The surface this antibody covered was a patch of strands and loops on a carbohydrate-binding protein from a Bacillota bacterium. It combined tryptophans, a cluster of acidic side chains and a loop rich in asparagine and glycine. The binder was an Fv, and every structure and effect on binding described here was computed rather than measured.

The target sequence: MFKNGVLTPDMVSQGEPVTVEYDGLLSRCGADHIYLHYGFDGWHDSRTIPMSHRPVAGYMATVVADGSEEVNFCFKDSANNWDNNSGWNWNCKIK

The starting Fv: VH: EVQLVESGGGLVQPGGSLRLSCAASGFTISDSNIHWVRQAPGKGLEWVAYINAFEDITSYADSVKGRFTISADTSKNTAYLQMNSLRAEDTAVYYCARSYGPPTDYYGGDFEYWGQGTLVTVSS VL: DIQMTQSPSSLSASVGDRVTITCRASQSIGNKLAWYQQKPGKAPKLLIYSASRLESGVPSRFSGSRSGTDFTLTISSLQPEDFATYYCQQRVKNSPRTFGQGTKVEIK

In silico complex, binder last:
Amino acid sequence: MFKNGVLTPDMVSQGEPVTVEYDGLLSRCGADHIYLHYGFDGWHDSRTIPMSHRPVAGYMATVVADGSEEVNFCFKDSANNWDNNSGWNWNCKIK
Amino acid sequence: EVQLVESGGGLVQPGGSLRLSCAASGFTISDSNIHWVRQAPGKGLEWVAYINAFEDITSYADSVKGRFTISADTSKNTAYLQMNSLRAEDTAVYYCARSYGPPTDYYGGDFEYWGQGTLVTVSS
Amino acid sequence: DIQMTQSPSSLSASVGDRVTITCRASQSIGNKLAWYQQKPGKAPKLLIYSASRLESGVPSRFSGSRSGTDFTLTISSLQPEDFATYYCQQRVKNSPRTFGQGTKVEIK
């Protein structure tokens, strides 16, 4: 799924890796550190992890799909600015 | 330790007003969605309202819309429910609750923490 | 609004019994269904989310399932601390959250 500067799979099997690529608002505004904030099935077991910056492909992180319905995610920088997709956030379905 | 403590309940006449408080500790209220859920004596649970204090987004149940106002004071780490034009059917224990989700999730997940509740009785 | 219809309204059971409580949604809600436990004089406590996922610290004797718009909470072997009232709740996005009317589980 590609939406508003974010690229992820549309759907993954439970327990499989999900790679999230980000080149959205925080990246375009020049944030020096970007973090993936993610959780499962309505933000349960949520975590914040740093994203790796790659010169060509933007920011990237890989997480394990440890939910039963979906991975929920959004992004933040080190200054507590958030990119929440205008309130919609993002998700990747889990089968 | 996350805690939510409601206060401000009491006896009030129909048509009266009352302000409930939900004091938060162990987290910053501007990082959360806070909900009010009520339970009439011997009855089930009814969602009333929520506030996202990060962006000051609010929503209300139809049964209270126009009469109740939810707000937050981040300097006091407290949410409020202003209840106006109270009716007998508003008699209930009022709980505040925090839902799962980051400060930027305006709808929130399930209710992970609840207060102990405060009783509002509306009668002549 | 989405209506949640619970059954039964109450039941009597003995320690060790298998207890089943059902909840029906008035329209499709996917897996956006939670189960809460409430003991007398206490606030509700989340047991099950996303129809079938156990909240942290909830005993494995609790389980949830879905068949279409029908949802089931099962307690495989009832314990003394499980005598309480149970509520289902839907959280479909852009809809007011609604609860079932509750099921009171009493000691026989």

Numbering ran sequentially along each chain, without an antibody scheme. Binder residues are marked VH or VL, and residues with no chain label belong to the target.

In the starting model, CDR-H3 did much of the packing. VH Y100 lay against W43 and H44, VH P102 sat among H37, W43, C74 and W82, and VH P103 and VH T104 leaned on W82, as did VH F54 from CDR-H2. The light chain faced the acidic cluster, with salt bridges from VL K32 to E70 and from VL R53 to D41. Each round made one mutation in the template, meaning the best design up to that point, and was compared with it.

Round 1 introduced VH D105F in CDR-H3, and the variant ranked far lower than the template. The aspartate had rested against W43 and hydrogen-bonded to it, whereas the phenylalanine variant could not be placed reliably on the target. An aromatic ring can pair well with a tryptophan, but here it probably brought too much bulk to a position suited to a small polar group.

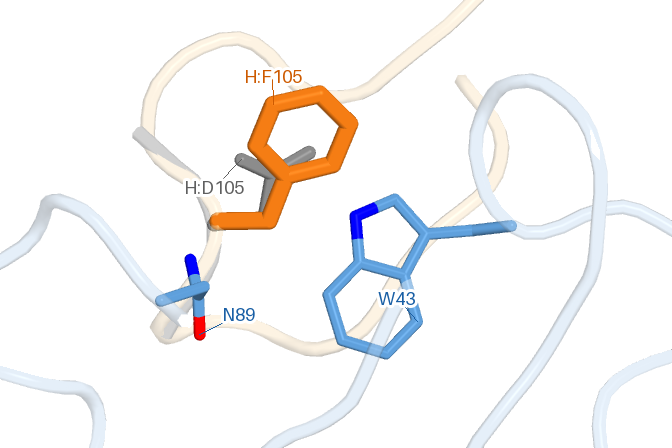
VH D105F is shown with target W43 and N89, with the old side chain in gray, the new one in orange and the target residues in blue. Here and below, any dashes link polar atoms that lie close in one sampled model; some don't hold up in repeat predictions, and the text doesn't count them.

In round 2, VH Y106E, at the next position along the loop, gave a far poorer predicted binder. The tyrosine had made a hydrogen bond to N84 and lain against G87, and with glutamate no dependable binding mode emerged. Glutamate offers less surface to lay along a loop, and its negative charge may have been unwelcome on an already acidic site.

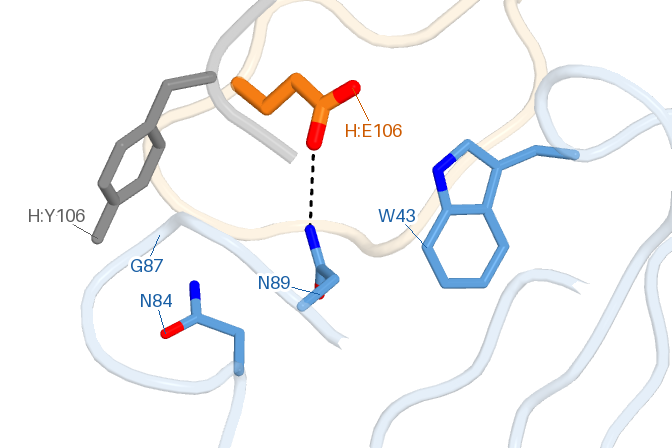
VH Y106E is shown beside target W43, N84, G87 and N89.

Round 3 tested VH D110G, toward the end of CDR-H3, which was predicted to impair binding severely. The aspartate had been hydrogen-bonded to H44, and once it was replaced the position of the Fv became uncertain. Glycine removes the carboxylate and loosens the backbone, and either change could have been responsible.

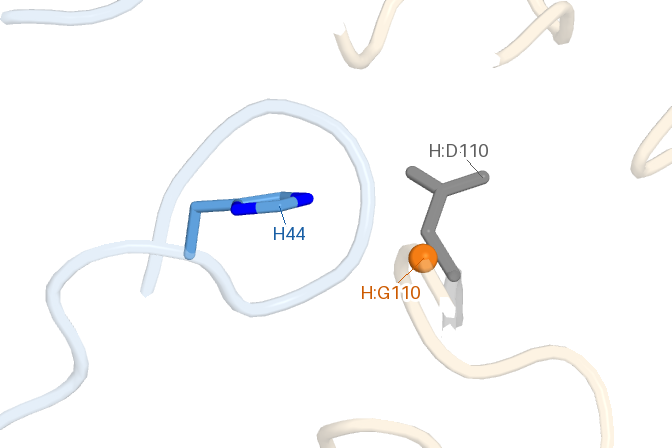
VH D110G is overlaid on the earlier design's pose, next to target H44.

The mutation in round 4 was VL R91T, in CDR-L3, and it ranked far below the template. The arginine had reached the backbone of D41 with a hydrogen bond. The variant gave no trustworthy complex to inspect, but threonine was presumably too short to span that gap, and it also took away a positive charge near the acidic cluster.

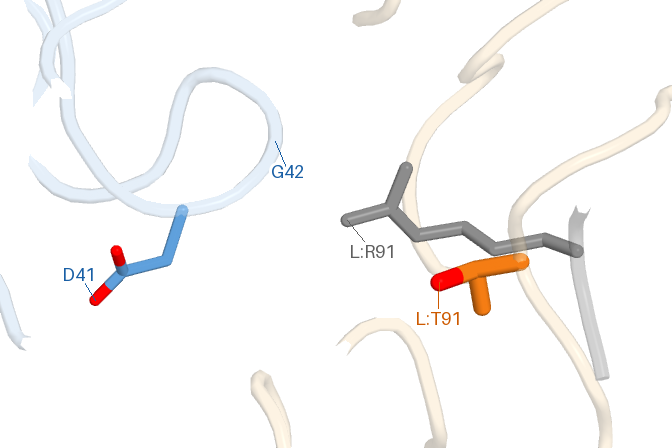
VL R91T is laid onto the earlier design's pose, with target D41 and G42.

With VH P103T, in the middle of CDR-H3, round 5 produced a much poorer predicted binder. The proline had sat against W82, while the threonine variant had no well-defined placement. Proline rings fit well against tryptophan and also restrict the backbone, so the mutation may have cost both a packing surface and some of the loop's shape.

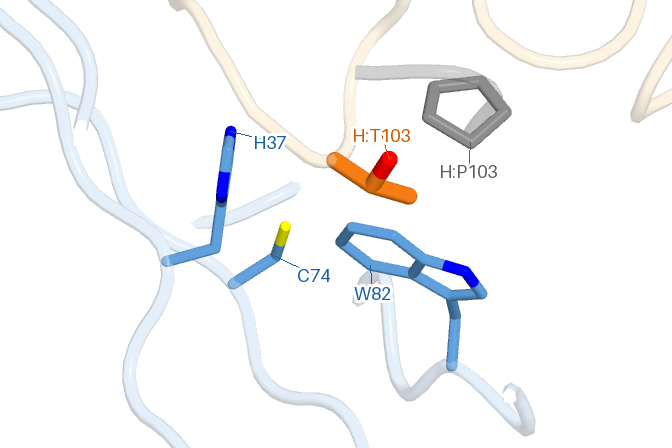
VH P103T is superposed on the earlier design's pose, near target H37, C74 and W82.

Round 6 made VH D110A, and this variant ranked far lower. Alanine could not supply the aspartate's hydrogen bond to H44, and the modelled complex was unreliable. Because alanine is much less flexible than glycine, a loosened backbone now seemed an insufficient explanation for round 3. What the two variants shared was the missing carboxylate.

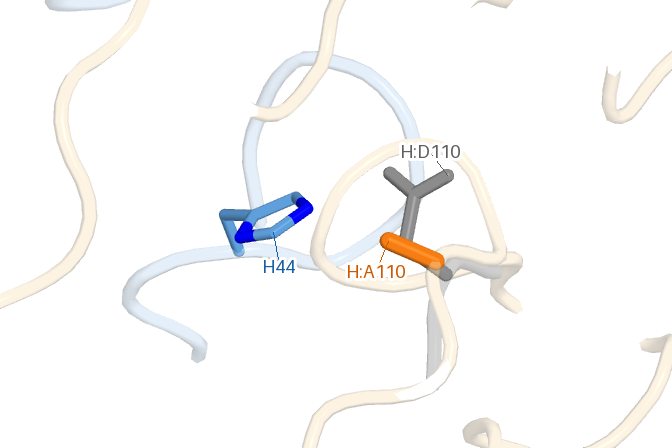
VH D110A is placed on the earlier design's pose, beside target H44.

In round 7, VH Y106R was predicted to improve binding, and it became the template. The arginine gave up the tyrosine's hydrogen bond to N84, but stayed against G87 and also packed against W88. Elsewhere, VH E55 in CDR-H2 picked up a hydrogen bond to N84, and VL R91 formed a salt bridge with E69. Arginine, like tyrosine, is long and ends in a flat group, and its positive charge suits a tryptophan ring. Set beside the glutamate of round 2, this suggested that reach, packing surface and charge mattered more here than the original hydrogen bond.

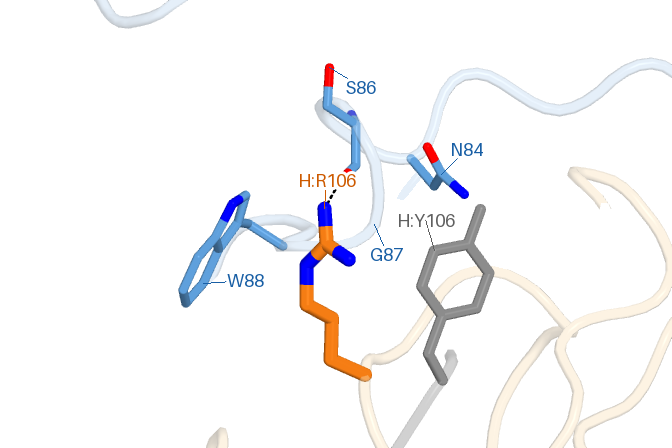
VH Y106R is shown with target N84, S86, G87 and W88.

Round 8 put VH D110N into the new template and yielded a far poorer predicted binder. By then the aspartate only grazed H44, yet its uncharged counterpart left the Fv with no convincing orientation. So slight a contact did not explain so large a loss. With glycine, alanine and asparagine all faring badly, the charge itself seemed to matter, perhaps for holding CDR-H3 in shape.

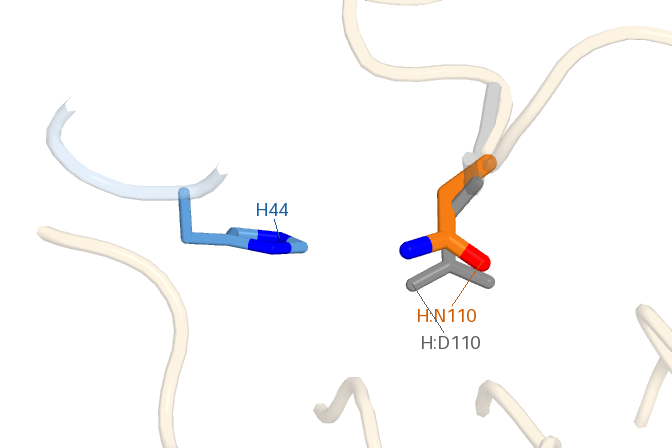
VH D110N is shown next to target H44.

VH G109K, one residue earlier in the loop, ranked far lower in round 9. The glycine had made only glancing contact with G42, and the lysine variant could not be positioned with confidence. A residue with little contact is not necessarily free to change. There may have been no room for a long side chain, or the loop may have needed backbone angles that favor glycine.

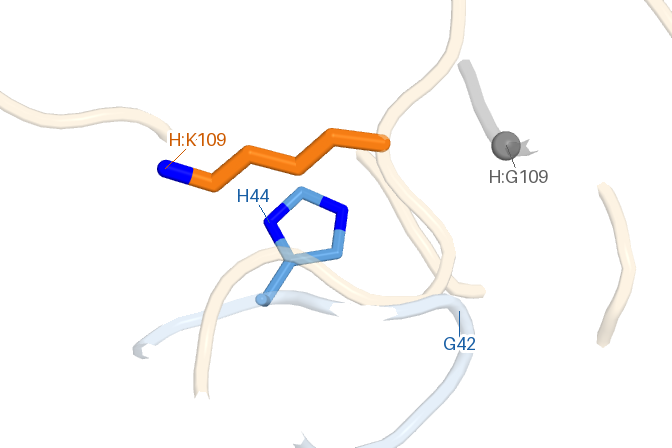
VH G109K is overlaid on the earlier design's pose, with target G42 and H44.

Round 10 brought VH T104G, which ranked far higher and was carried forward alongside VH Y106R. The threonine had packed against W82 and N84, whereas the glycine merely brushed N84, G87 and N89. The gains appeared at other positions, as VH E55 settled against S86, VH Y107 against W88 and VL K32 against E69. Removing a branched side chain from the middle of CDR-H3 probably let the Fv seat itself more snugly, which would have outweighed the loss of local packing.

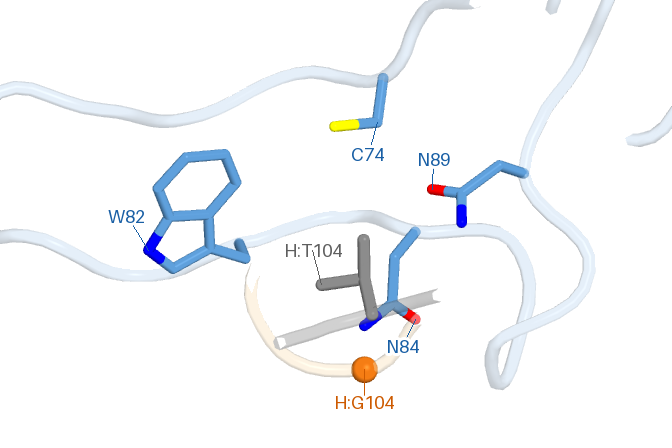
VH T104G is shown among target C74, W82, N84 and N89.

In round 11, VH G104H was predicted to impair binding heavily. The glycine's light contacts with N84, G87 and N89 gave way to a complex too uncertain to interpret. Glycine had now outranked both threonine and histidine, consistent with a position that needed minimal bulk, backbone freedom or both.

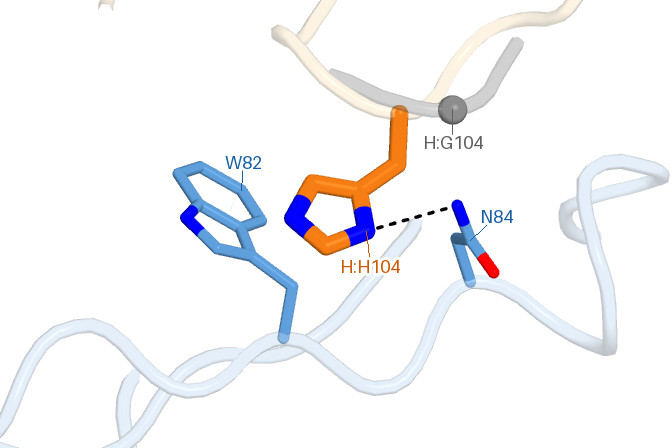
VH G104H is shown beside target W82 and N84.

Round 12 tested VH Y107F, also in CDR-H3, and the result was a better predicted binder that took over as the template. Phenylalanine lay against W88 as the tyrosine had. Meanwhile VH E55 lost its packing against S86, and VH D105 lost both its hydrogen bond and its packing with W43. The contacts therefore did not account for the gain, although a ring without a hydroxyl may have been easier to bury against the tryptophan.

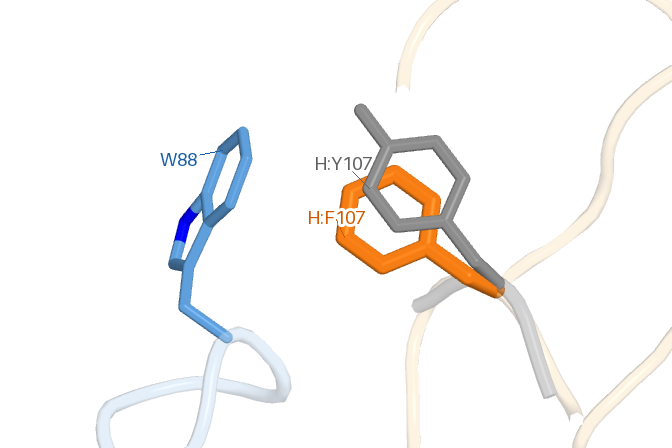
VH Y107F is shown with target W88.

For round 13 the mutation was VH P103Q, which ranked far below the template. At this stage the proline both rested on W82 and hydrogen-bonded to N84 through its backbone. No credible pose was found with glutamine. As with threonine, a polar side chain lacking the ring probably could not reproduce the fit to W82 or the local backbone geometry.

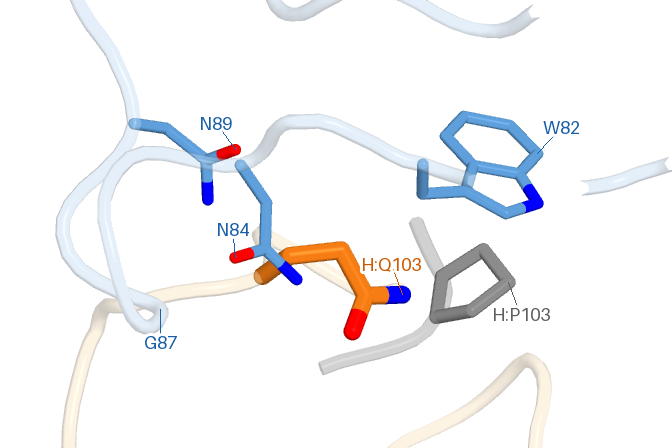
VH P103Q is laid onto the earlier design's pose, with target W82, N84, G87 and N89.

Round 14 tried VH P103K, a poorer predicted binder than the template. The lysine made only marginal contact with N84, and the proline's backbone hydrogen bond and packing against W82 were gone. VH F54 also came away from W82. In exchange, VH P102 packed against H37 and VH D105 recovered its hydrogen bond and packing with W43, which apparently did not make up for the losses. The result supported the importance of proline against W82, though it was unclear why lysine cost less than threonine or glutamine.

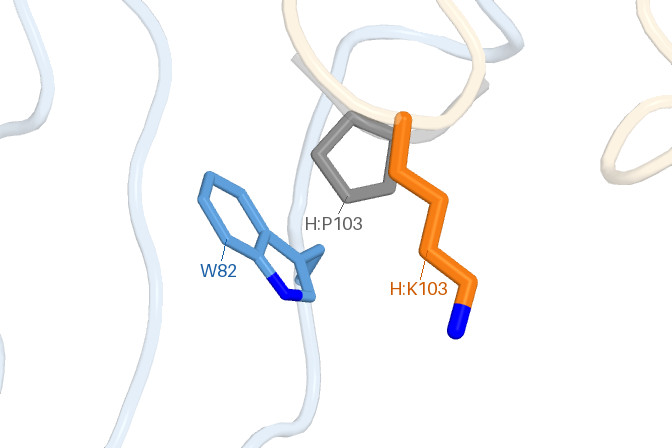
VH P103K is shown next to target W82.

In round 15, VH E55D in CDR-H2 left predicted binding about the same, and the template kept its glutamate. The shorter aspartate still hydrogen-bonded to N84, and the backbone of VH G104 gained a hydrogen bond to the same residue. Either acid seemed able to reach this partner, and the extra bond brought no clear advantage.

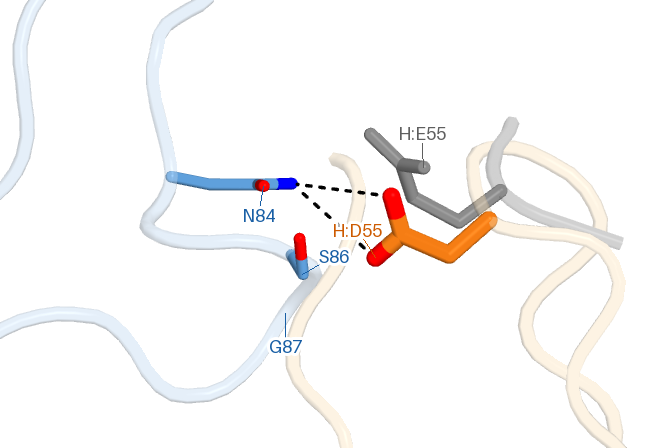
VH E55D is shown with target N84, S86 and G87.

The best design overall was the one from round 12, carrying VH T104G/Y106R/Y107F with VL unchanged. It ranked far higher than the starting Fv, and its interface was predicted with confidence.

The final Fv: VH: EVQLVESGGGLVQPGGSLRLSCAASGFTISDSNIHWVRQAPGKGLEWVAYINAFEDITSYADSVKGRFTISADTSKNTAYLQMNSLRAEDTAVYYCARSYGPPGDRFGGDFEYWGQGTLVTVSS VL: DIQMTQSPSSLSASVGDRVTITCRASQSIGNKLAWYQQKPGKAPKLLIYSASRLESGVPSRFSGSRSGTDFTLTISSLQPEDFATYYCQQRVKNSPRTFGQGTKVEIK

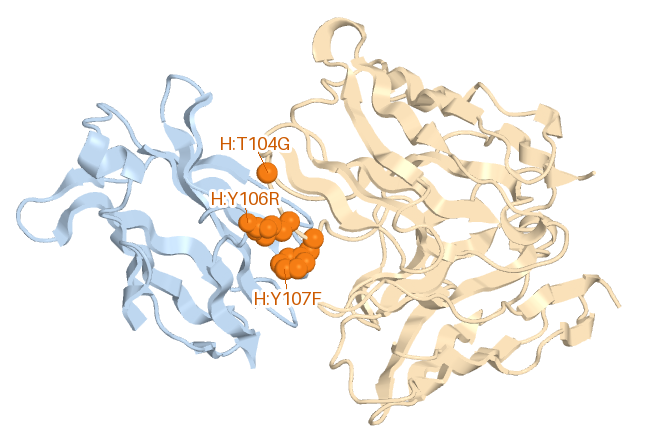
The whole final complex is shown with the target in pale blue, the binder in pale orange and the changed side chains of VH T104G/Y106R/Y107F as orange spheres.

Taken together, the predictions favored a CDR-H3 that covered the target's tryptophans with rings and flat groups. In the final model VH Y100 and VH P102 lay against W43, VH P103 against W82 with help from VH F54, and VH R106 and VH F107 against W88. Proline was preferred to every replacement tried at VH 103, and phenylalanine to tyrosine at VH 107. Arginine did best at VH 106, where it also hydrogen-bonded to the backbone of S86 and paired its own backbone with that of G87. Glycine was favored at VH 104 and VH 109, although neither made much contact.

Around that core, the predictions favored acids on VH facing polar partners: aspartate at VH 105, finally bonded to N89, aspartate at VH 110 for H44, and either glutamate or aspartate at VH 55 for N84. The target's acidic cluster was met by long basic side chains on VL, with VL K32 bridging to E69 and E70, VL R53 bridging to D41 and VL R91 reaching the D41 backbone, though of these only VL R91 was tested by mutation. The changes to avoid, by the same predictions, were added bulk at VH 104, VH 105 or VH 109, an acid at VH 106, a short side chain at VL 91, and loss of either the proline at VH 103 or the carboxylate at VH 110.